Target, a DUF2004 domain-containing protein from Flavobacteriaceae: MKIIDTFAVVEESLYSVQYDTEATHEFAKCFELWNDPVYLREFFEQHQEDLDNVFWNGITIDEAIIKTREDAKLFEQELLEIAELGKTERLETLSTLFEPLSTGVIEDYEKDKAKGIIKPSWLRIYAIRVDVNLFVVSGGAIKLTPTMNETDHLILELDKLEITKQFLLDEENDQLDFVESY

Starting nanobody (VHH), numbered sequentially along the chain: EVQLVESGGGLVRAGGSLRLSCAASLRTSSLGILKMGWFRQDPGKEREFVAAIVWNIGFTSYPDSVKGRFTISKDNARNAVYLQMNNLKPEDTAVYYCAVKVPNRWSREPYDYWGQGTQVTVSS

A model of the two together, with the target as the first chain:
Amino acid sequence: MKIIDTFAVVEESLYSVQYDTEATHEFAKCFELWNDPVYLREFFEQHQEDLDNVFWNGITIDEAIIKTREDAKLFEQELLEIAELGKTERLETLSTLFEPLSTGVIEDYEKDKAKGIIKPSWLRIYAIRVDVNLFVVSGGAIKLTPTMNETDHLILELDKLEITKQFLLDEENDQLDFVESY
Amino acid sequence: EVQLVESGGGLVRAGGSLRLSCAASLRTSSLGILKMGWFRQDPGKEREFVAAIVWNIGFTSYPDSVKGRFTISKDNARNAVYLQMNNLKPEDTAVYYCAVKVPNRWSREPYDYWGQGTQVTVSS
Repeated sequence: MKIIDTFAVVEESLYSVQYDTEATHEFAKCFELWNDPVYLREFFEQHQEDLDNVFWNGITIDEAIIKTREDAKLFEQELLEIAELGKTERLETLSTLFEPLSTGVIEDYEKDKAKGIIKPSWLRIYAIRVDVNLFVVSGGAIKLTPTMNETDHLILELDKLEITKQFLLDEENDQLDFVESY
Repeated sequence: EVQLVESGGGLVRAGGSLRLSCAASLRTSSLGILKMGWFRQDPGKEREFVAAIVWNIGFTSYPDSVKGRFTISKDNARNAVYLQMNNLKPEDTAVYYCAVKVPNRWSREPYDYWGQGTQVTVSS
């Protein structure tokens, strides 16, 4: 898997990569899939054991599809609006929507609880932060588990982050941080 | 296929400046530029990364050895990249190579095409 193109989702602010295995760039792919009820039903049926986790409070597949489509609409709108605003505003940039990718033992539930979030989302956009309002989307996922290492599709997102970092850098020792938004 | 045309090399005294240029000649309008960079090599040494720019994003990177002294920039209309080299030192003496990465499903290399190089010599 390798990057064959980059796209401006929002010029000067939010960019997205296209892999040789994909028909479009990752930002468009994610939001298209998250609005597709056929895809979502297949996904939740395949991951029903993770959906049945007590953390999701017995949500049904039909309810999960509705939640995902509603959350995706608001999420995409917020990302696009803040990316545009951050071109001119010092205090409201994409950096307010992304945080360091959690690779430690702190689970998403504890992070959401600490923030006072009542309706947590399972949608994730993964990116490389290049500057305060300059981000490169590497992918995204529906994350039903507390950490990234628990399913193959989330492990793939970690590989995509590394591929995107390596595309941006020419020296192995340079550091760019992996970030996530939800 | 892409041709790279480099210019701007030469002889300069320590503390001086040079500006290198490299233009990418694309055979078809369907090829884009993903990334362009500058590398340098002394005889008998390994090739060293000098500067890169990720085309659409505008992200630039430099090794510590040139950071603050060298600046890469681009001209979208000409498919060209420039390297402004300030405060040159004798250790900057090398052949400087331009490189480009294009959409290429067949290659795993960081860059797909390379120029023939231009000599930069910094006298003490």

All structures and binding outcomes here are computational estimates, and none has been measured.

## Step 1: V54->I

Binder V54, in CDR2, rests against the target's helical F167 and L168. Our calculations indicate that V54->I strongly disfavors complex formation. The variant has no reliable pose. Isoleucine adds only one carbon, so the fit here may be too close for even that much growth.

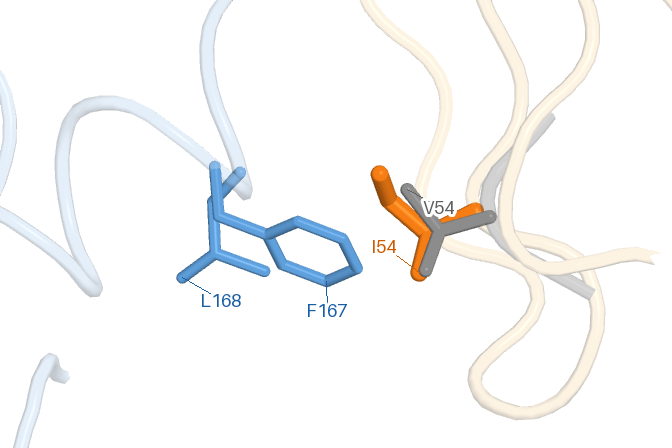
V54->I beside target F167 and L168, with the old side chain gray, the new one orange and target residues blue. The close-ups each come from a single predicted structure, whose polar contacts are dashed; the text counts only contacts that most of the models share.

## Step 2: N56->S

Binder N56, in CDR2, hydrogen bonds to target T6, including its backbone. The N56->S variant is predicted to bind worse than the parent, and it cannot be placed with confidence. Serine is polar too, but is probably too short to reproduce the amide's bonds to this strand.

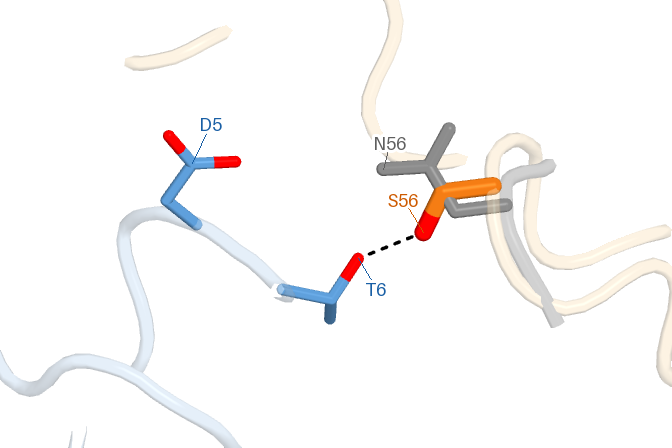
N56->S beside target D5 and T6.

## Step 3: I57->L

Binder I57, also in CDR2, packs against the target's strand residues Y15 and V136. With I57->L, the predicted interface is far worse than the parent's, and no dependable pose emerges. Leucine has the same size and nonpolar character but branches farther from the backbone, which suggests that shape matters on this patch.

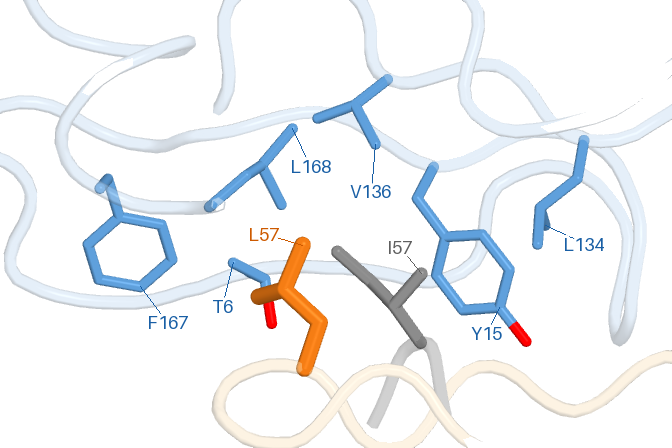
I57->L among target T6, Y15, L134, V136, F167 and L168.

## Step 4: S107->D

Binder S107, in CDR3, only grazes target K2. Put simply, S107->D is expected to make the binder stick much less tightly. The model finds no convincing complex. An acid near a lysine could in principle form a salt bridge, so the contacts do not explain the loss.

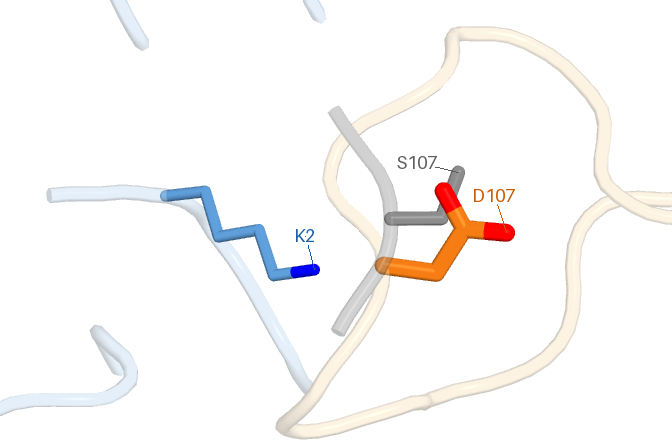
S107->D near target K2, overlaid on the parent's pose.

## Step 5: L34->F, F59->W, R108->K

Binder L34, in CDR1, packs against target I4, D5 and F167, while F59, in CDR2, lies on target V130, L168, L169 and L176. In CDR3, R108 sits near the like charge of target K2. The calculations indicate that these mutations together strongly disfavor the complex, leaving its geometry uncertain. Two larger rings may crowd the packed surfaces, and lysine retains the positive charge, but no single mutation can be blamed.

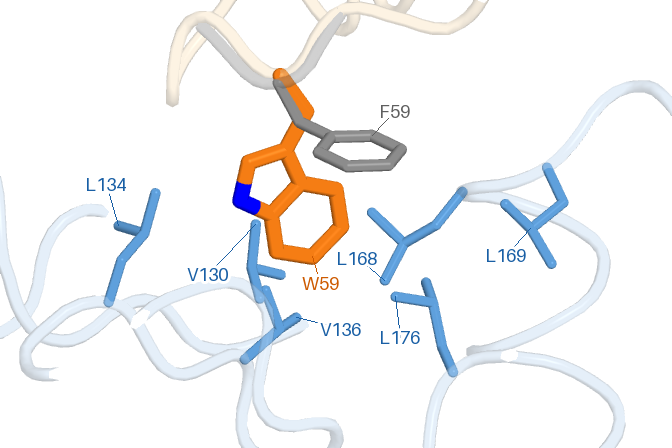
F59->W among target V130, L134, V136, L168, L169 and L176, overlaid on the parent's pose.

## Step 6: K101->R

Binder K101, in CDR3, has no lasting contact with the target. The K101->R variant is predicted to bind better, and it becomes the parent.

R101 hydrogen bonds to the backbone of target I3 and packs against F167. Arginine's longer reach and flat guanidinium group probably let it donate to a carbonyl while lying against an aromatic ring. Elsewhere, binder R105 loses its backbone hydrogen bond to target K2, and binder R108 is no longer close to that lysine, which may ease repulsion.

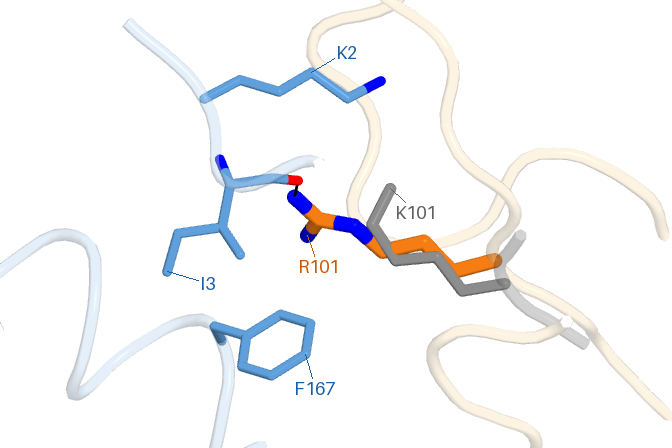
K101->R beside target K2, I3 and F167.

## Step 7: F59->W, R101->Y, D112->Y

Binder F59 covers target V130, L168 and L169, R101 engages the target's I3 backbone and F167, and D112, in CDR3, brushes target K2. The modelled interface for the triple mutant is far worse than the parent's. No trustworthy pose is found. Tyrosine may be unable to replace arginine's paired contacts, and tryptophan at 59 again appears in a losing combination, though neither is tested alone.

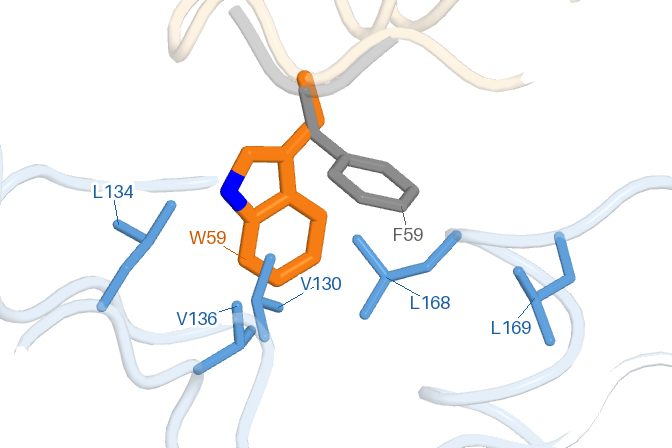
F59->W among target V130, L134, V136, L168 and L169, overlaid on the parent's pose.

## Step 8: P103->V

Binder P103, in CDR3, makes slight contact with target I4. In short, P103->V is predicted to weaken the binder's hold greatly. The variant does not settle into a clear pose. So light a contact explains little, but proline may be restraining this version of the loop in a useful shape.

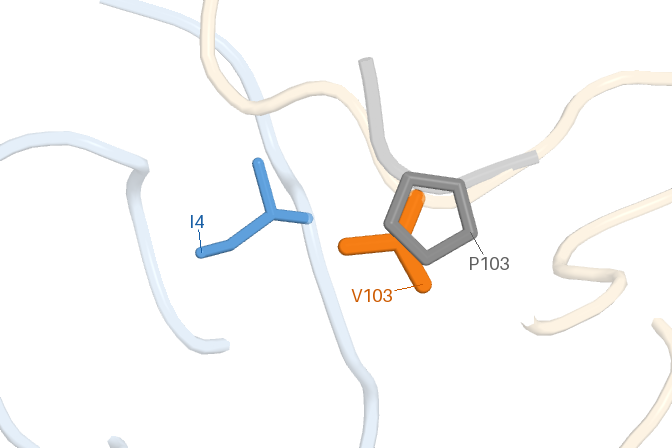
P103->V near target I4, overlaid on the parent's pose.

## Step 9: P110->T

Binder P110, later in CDR3, has no consistent target contact. Our calculations indicate that P110->T strongly disfavors complex formation, and the variant's placement is unresolved. With no contact to lose, any cause is probably indirect, perhaps a change in how this loop presents the neighboring binder Y111.

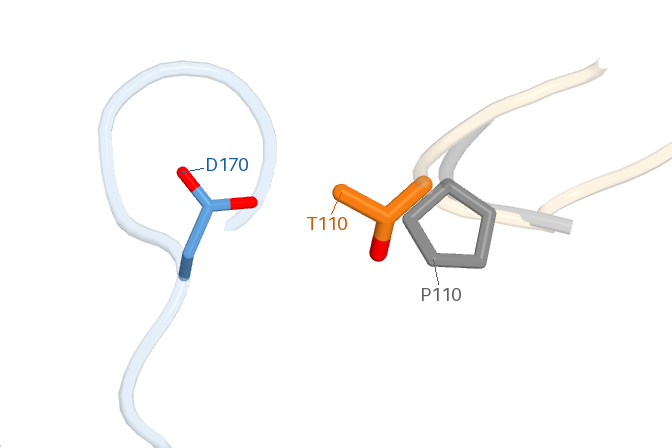
P110->T near target D170, overlaid on the parent's pose.

## Step 10: P103->V, R105->G, W106->H

All three positions are in CDR3. Binder P103 grazes target I4, R105 packs against target I4 and D20 and hydrogen bonds to the D20 backbone, and W106 has no stable contact. This variant is predicted to bind better, and all three mutations are carried forward.

V103 packs against target D5, G105 hydrogen bonds through its backbone to target K2, and H106 lightly touches K2. Binder N104, though unchanged, gains a backbone-to-backbone hydrogen bond with target I4. Glycine's flexibility and the loss of bulk may let the loop lie along the target's N-terminal segment, making up for the arginine's contacts. The credit belongs to the combination, since P103->V alone fares much worse in step 8.

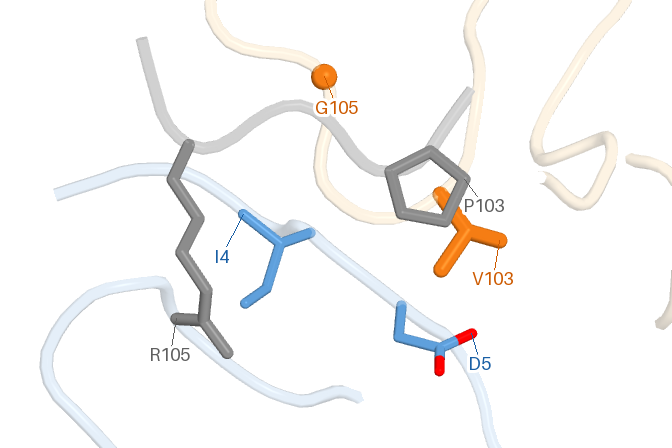
R105->G and P103->V beside target I4 and D5, with the earlier binder overlaid on the variant's pose.

## Step 11: P110->T

Binder P110 still has no consistent target contact in the remodelled CDR3. With P110->T, the predicted interface is about equal to the parent's, so proline stays. T110 just reaches target D170, to no evident benefit. The contrast with step 9 suggests that dependence on this proline varies with the rest of the loop.

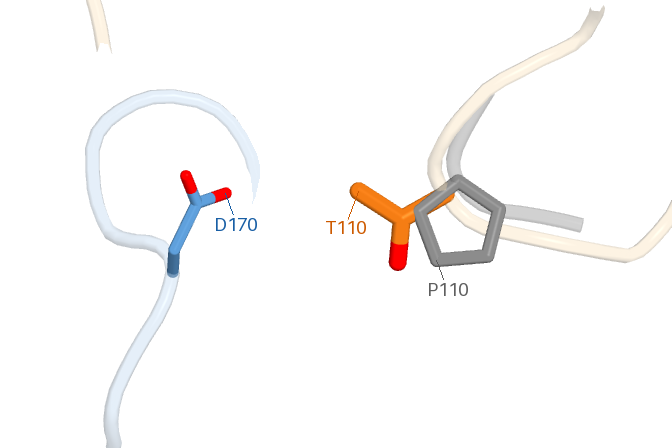
P110->T near target D170.

## Step 12: N104->W

Binder N104, in CDR3, pairs its backbone with that of target I4. Put simply, N104->W is expected to make the binder stick far less tightly. The pose shifts, and W104 keeps no regular contact with the target. Tryptophan has the same backbone atoms, so its bulk or conformational preferences probably keep the loop from making the pairing.

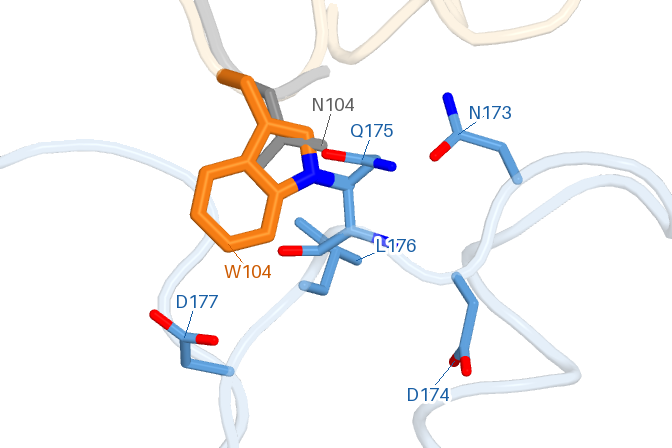
N104->W with target N173, D174, Q175, L176 and D177, and the earlier binder overlaid on the variant's pose.

## Step 13: Y111->G

Binder Y111, in CDR3, both hydrogen bonds to and packs against D170 in a target loop. The calculations indicate that Y111->G strongly disfavors the complex. No credible pose remains. Glycine removes the ring and hydroxyl and loosens the backbone, any of which could undermine the hold on this aspartate.

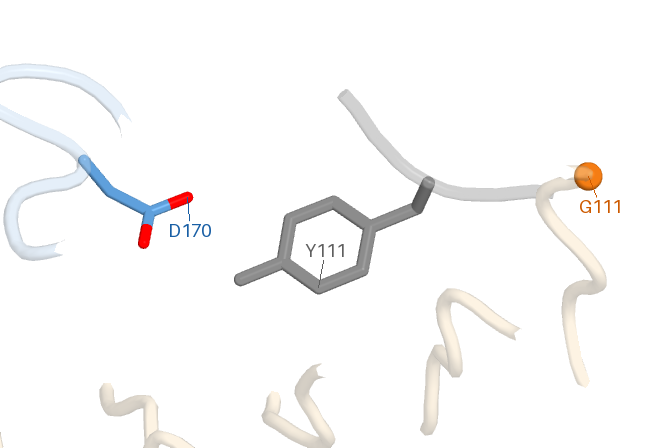
Y111->G beside target D170, overlaid on the parent's pose.

## Step 14: S61->M, N104->Y, S107->N

Binder S61, in CDR2, skims target L168 and D170. In CDR3, the backbones of N104 and S107 hydrogen bond to target I4 and K2, respectively. This variant is predicted to bind far worse, with no well-defined pose. All three side chains grow, and their effects cannot be separated, although the result fits step 12 in suggesting that a large aromatic is unwelcome at 104.

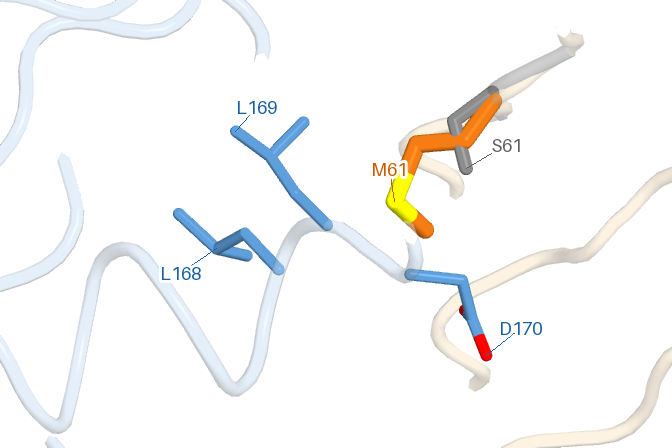
S61->M near target L168, L169 and D170, overlaid on the parent's pose.

## Step 15: G32->S, V103->P, H106->G

Binder G32, in CDR1, has no persistent contact, V103 packs against target D5, and H106 grazes target K2. The modelled interface for these mutations is far worse than the parent's.

S32 and G106 make no lasting contact, and P103 still packs against D5. However, the pose moves, and binder N104 loses its backbone bond to target I4. The restored proline may restrict the adjacent backbone, but either of the other mutations could contribute.

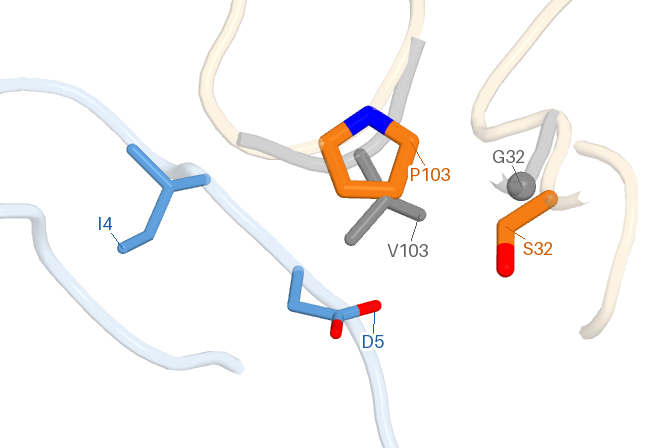
V103->P and G32->S with target I4 and D5.

## Step 16: L34->R, V103->P, S107->I

Binder L34 nestles against target I4, D5, T6 and F167, V103 lies on target D5, and the S107 backbone bonds to target K2. In short, this trio is predicted to loosen the binder's grip greatly, and the complex cannot be modelled with confidence. Arginine brings a long, charged side chain into a partly nonpolar site, while the other two mutations may distort CDR3. Their individual shares are unknown.

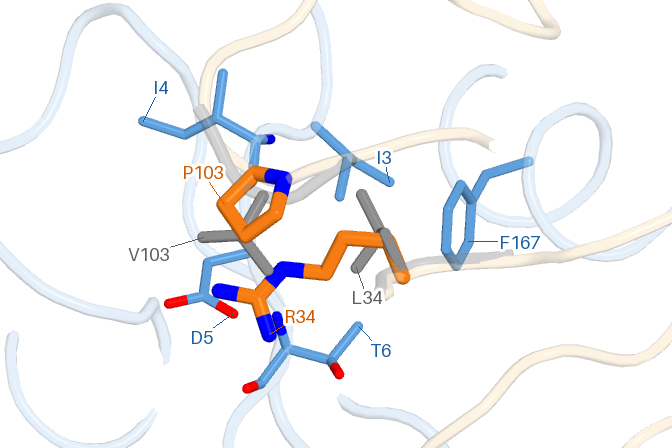
L34->R and V103->P among target I3, I4, D5, T6 and F167, overlaid on the parent's pose.

## Step 17: V54->P

Binder V54 still packs against target F167 and L168. Our calculations indicate that V54->P strongly disfavors complex formation, again without a reliable pose. Proline is close to valine in size, but constrains the backbone and lacks an amide hydrogen. Together with step 1, this suggests that the site depends on both valine's shape and the backbone geometry it supports.

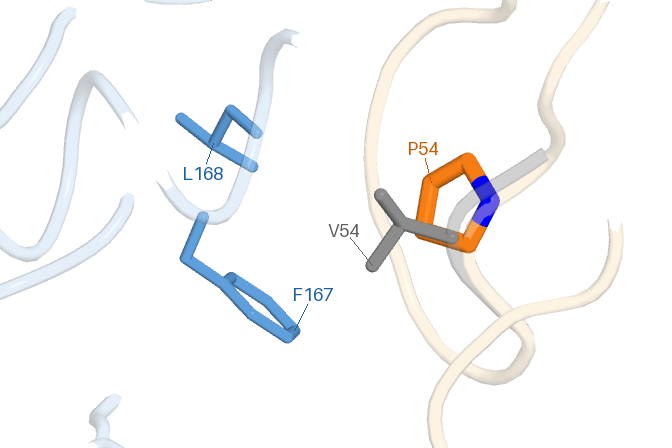
V54->P beside target F167 and L168, overlaid on the parent's pose.

## The resulting design

The best design overall comes from step 10 and carries K101->R, P103->V, R105->G and W106->H. It is predicted to bind far better than the starting nanobody, with a confidently modelled interface.

Final sequence: EVQLVESGGGLVRAGGSLRLSCAASLRTSSLGILKMGWFRQDPGKEREFVAAIVWNIGFTSYPDSVKGRFTISKDNARNAVYLQMNNLKPEDTAVYYCAVRVVNGHSREPYDYWGQGTQVTVSS

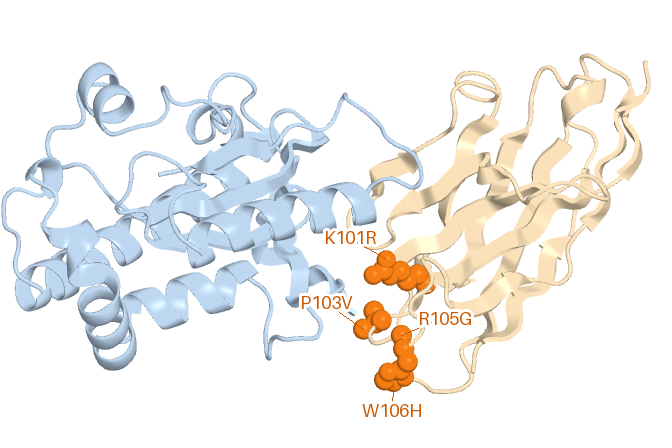
The whole final complex, with the target pale blue, the binder pale orange and side chains that differ from the start as orange spheres.

## What the target wants

The predictions favor closely fitted nonpolar side chains on the target's hydrophobic surface. Binder V54 meets target F167 and L168, I57 meets Y15, L134 and V136, and F59 covers V130, L168, L169 and L176. Binder L34 spans the target's I4 to T6 strand and F167. Even conservative replacements at 54 and 57 are strongly disfavored, while the evidence against larger residues at 34 and 59 comes only from combinations.

Around target D170, the models retain a salt bridge from binder K35, a hydrogen bond and packing from Y111, and packing from framework F49, which also meets target E171. K35 additionally bonds to the target's F167 backbone. K35 and F49 are never varied, but removing the tyrosine side chain is very costly in the calculations.

Along the target's N-terminal segment, the predictions favor hydrogen bonding. Binder N56 supplies an amide for T6, and arginine at 101 reaches the I3 backbone and F167 despite the nearby charge of K2. The binder's backbone at 104 bonds to target I4, and at 105 and 107 to K2. This arrangement appears with V103, G105 and H106, which are best kept as a set. The predictions argue against serine at 56, large aromatics at 104 and, at least in the starting loop, aspartate at 107. They also caution against carrying a CDR3 result from one parent to another, since the same mutation can fare very differently once its neighbors change.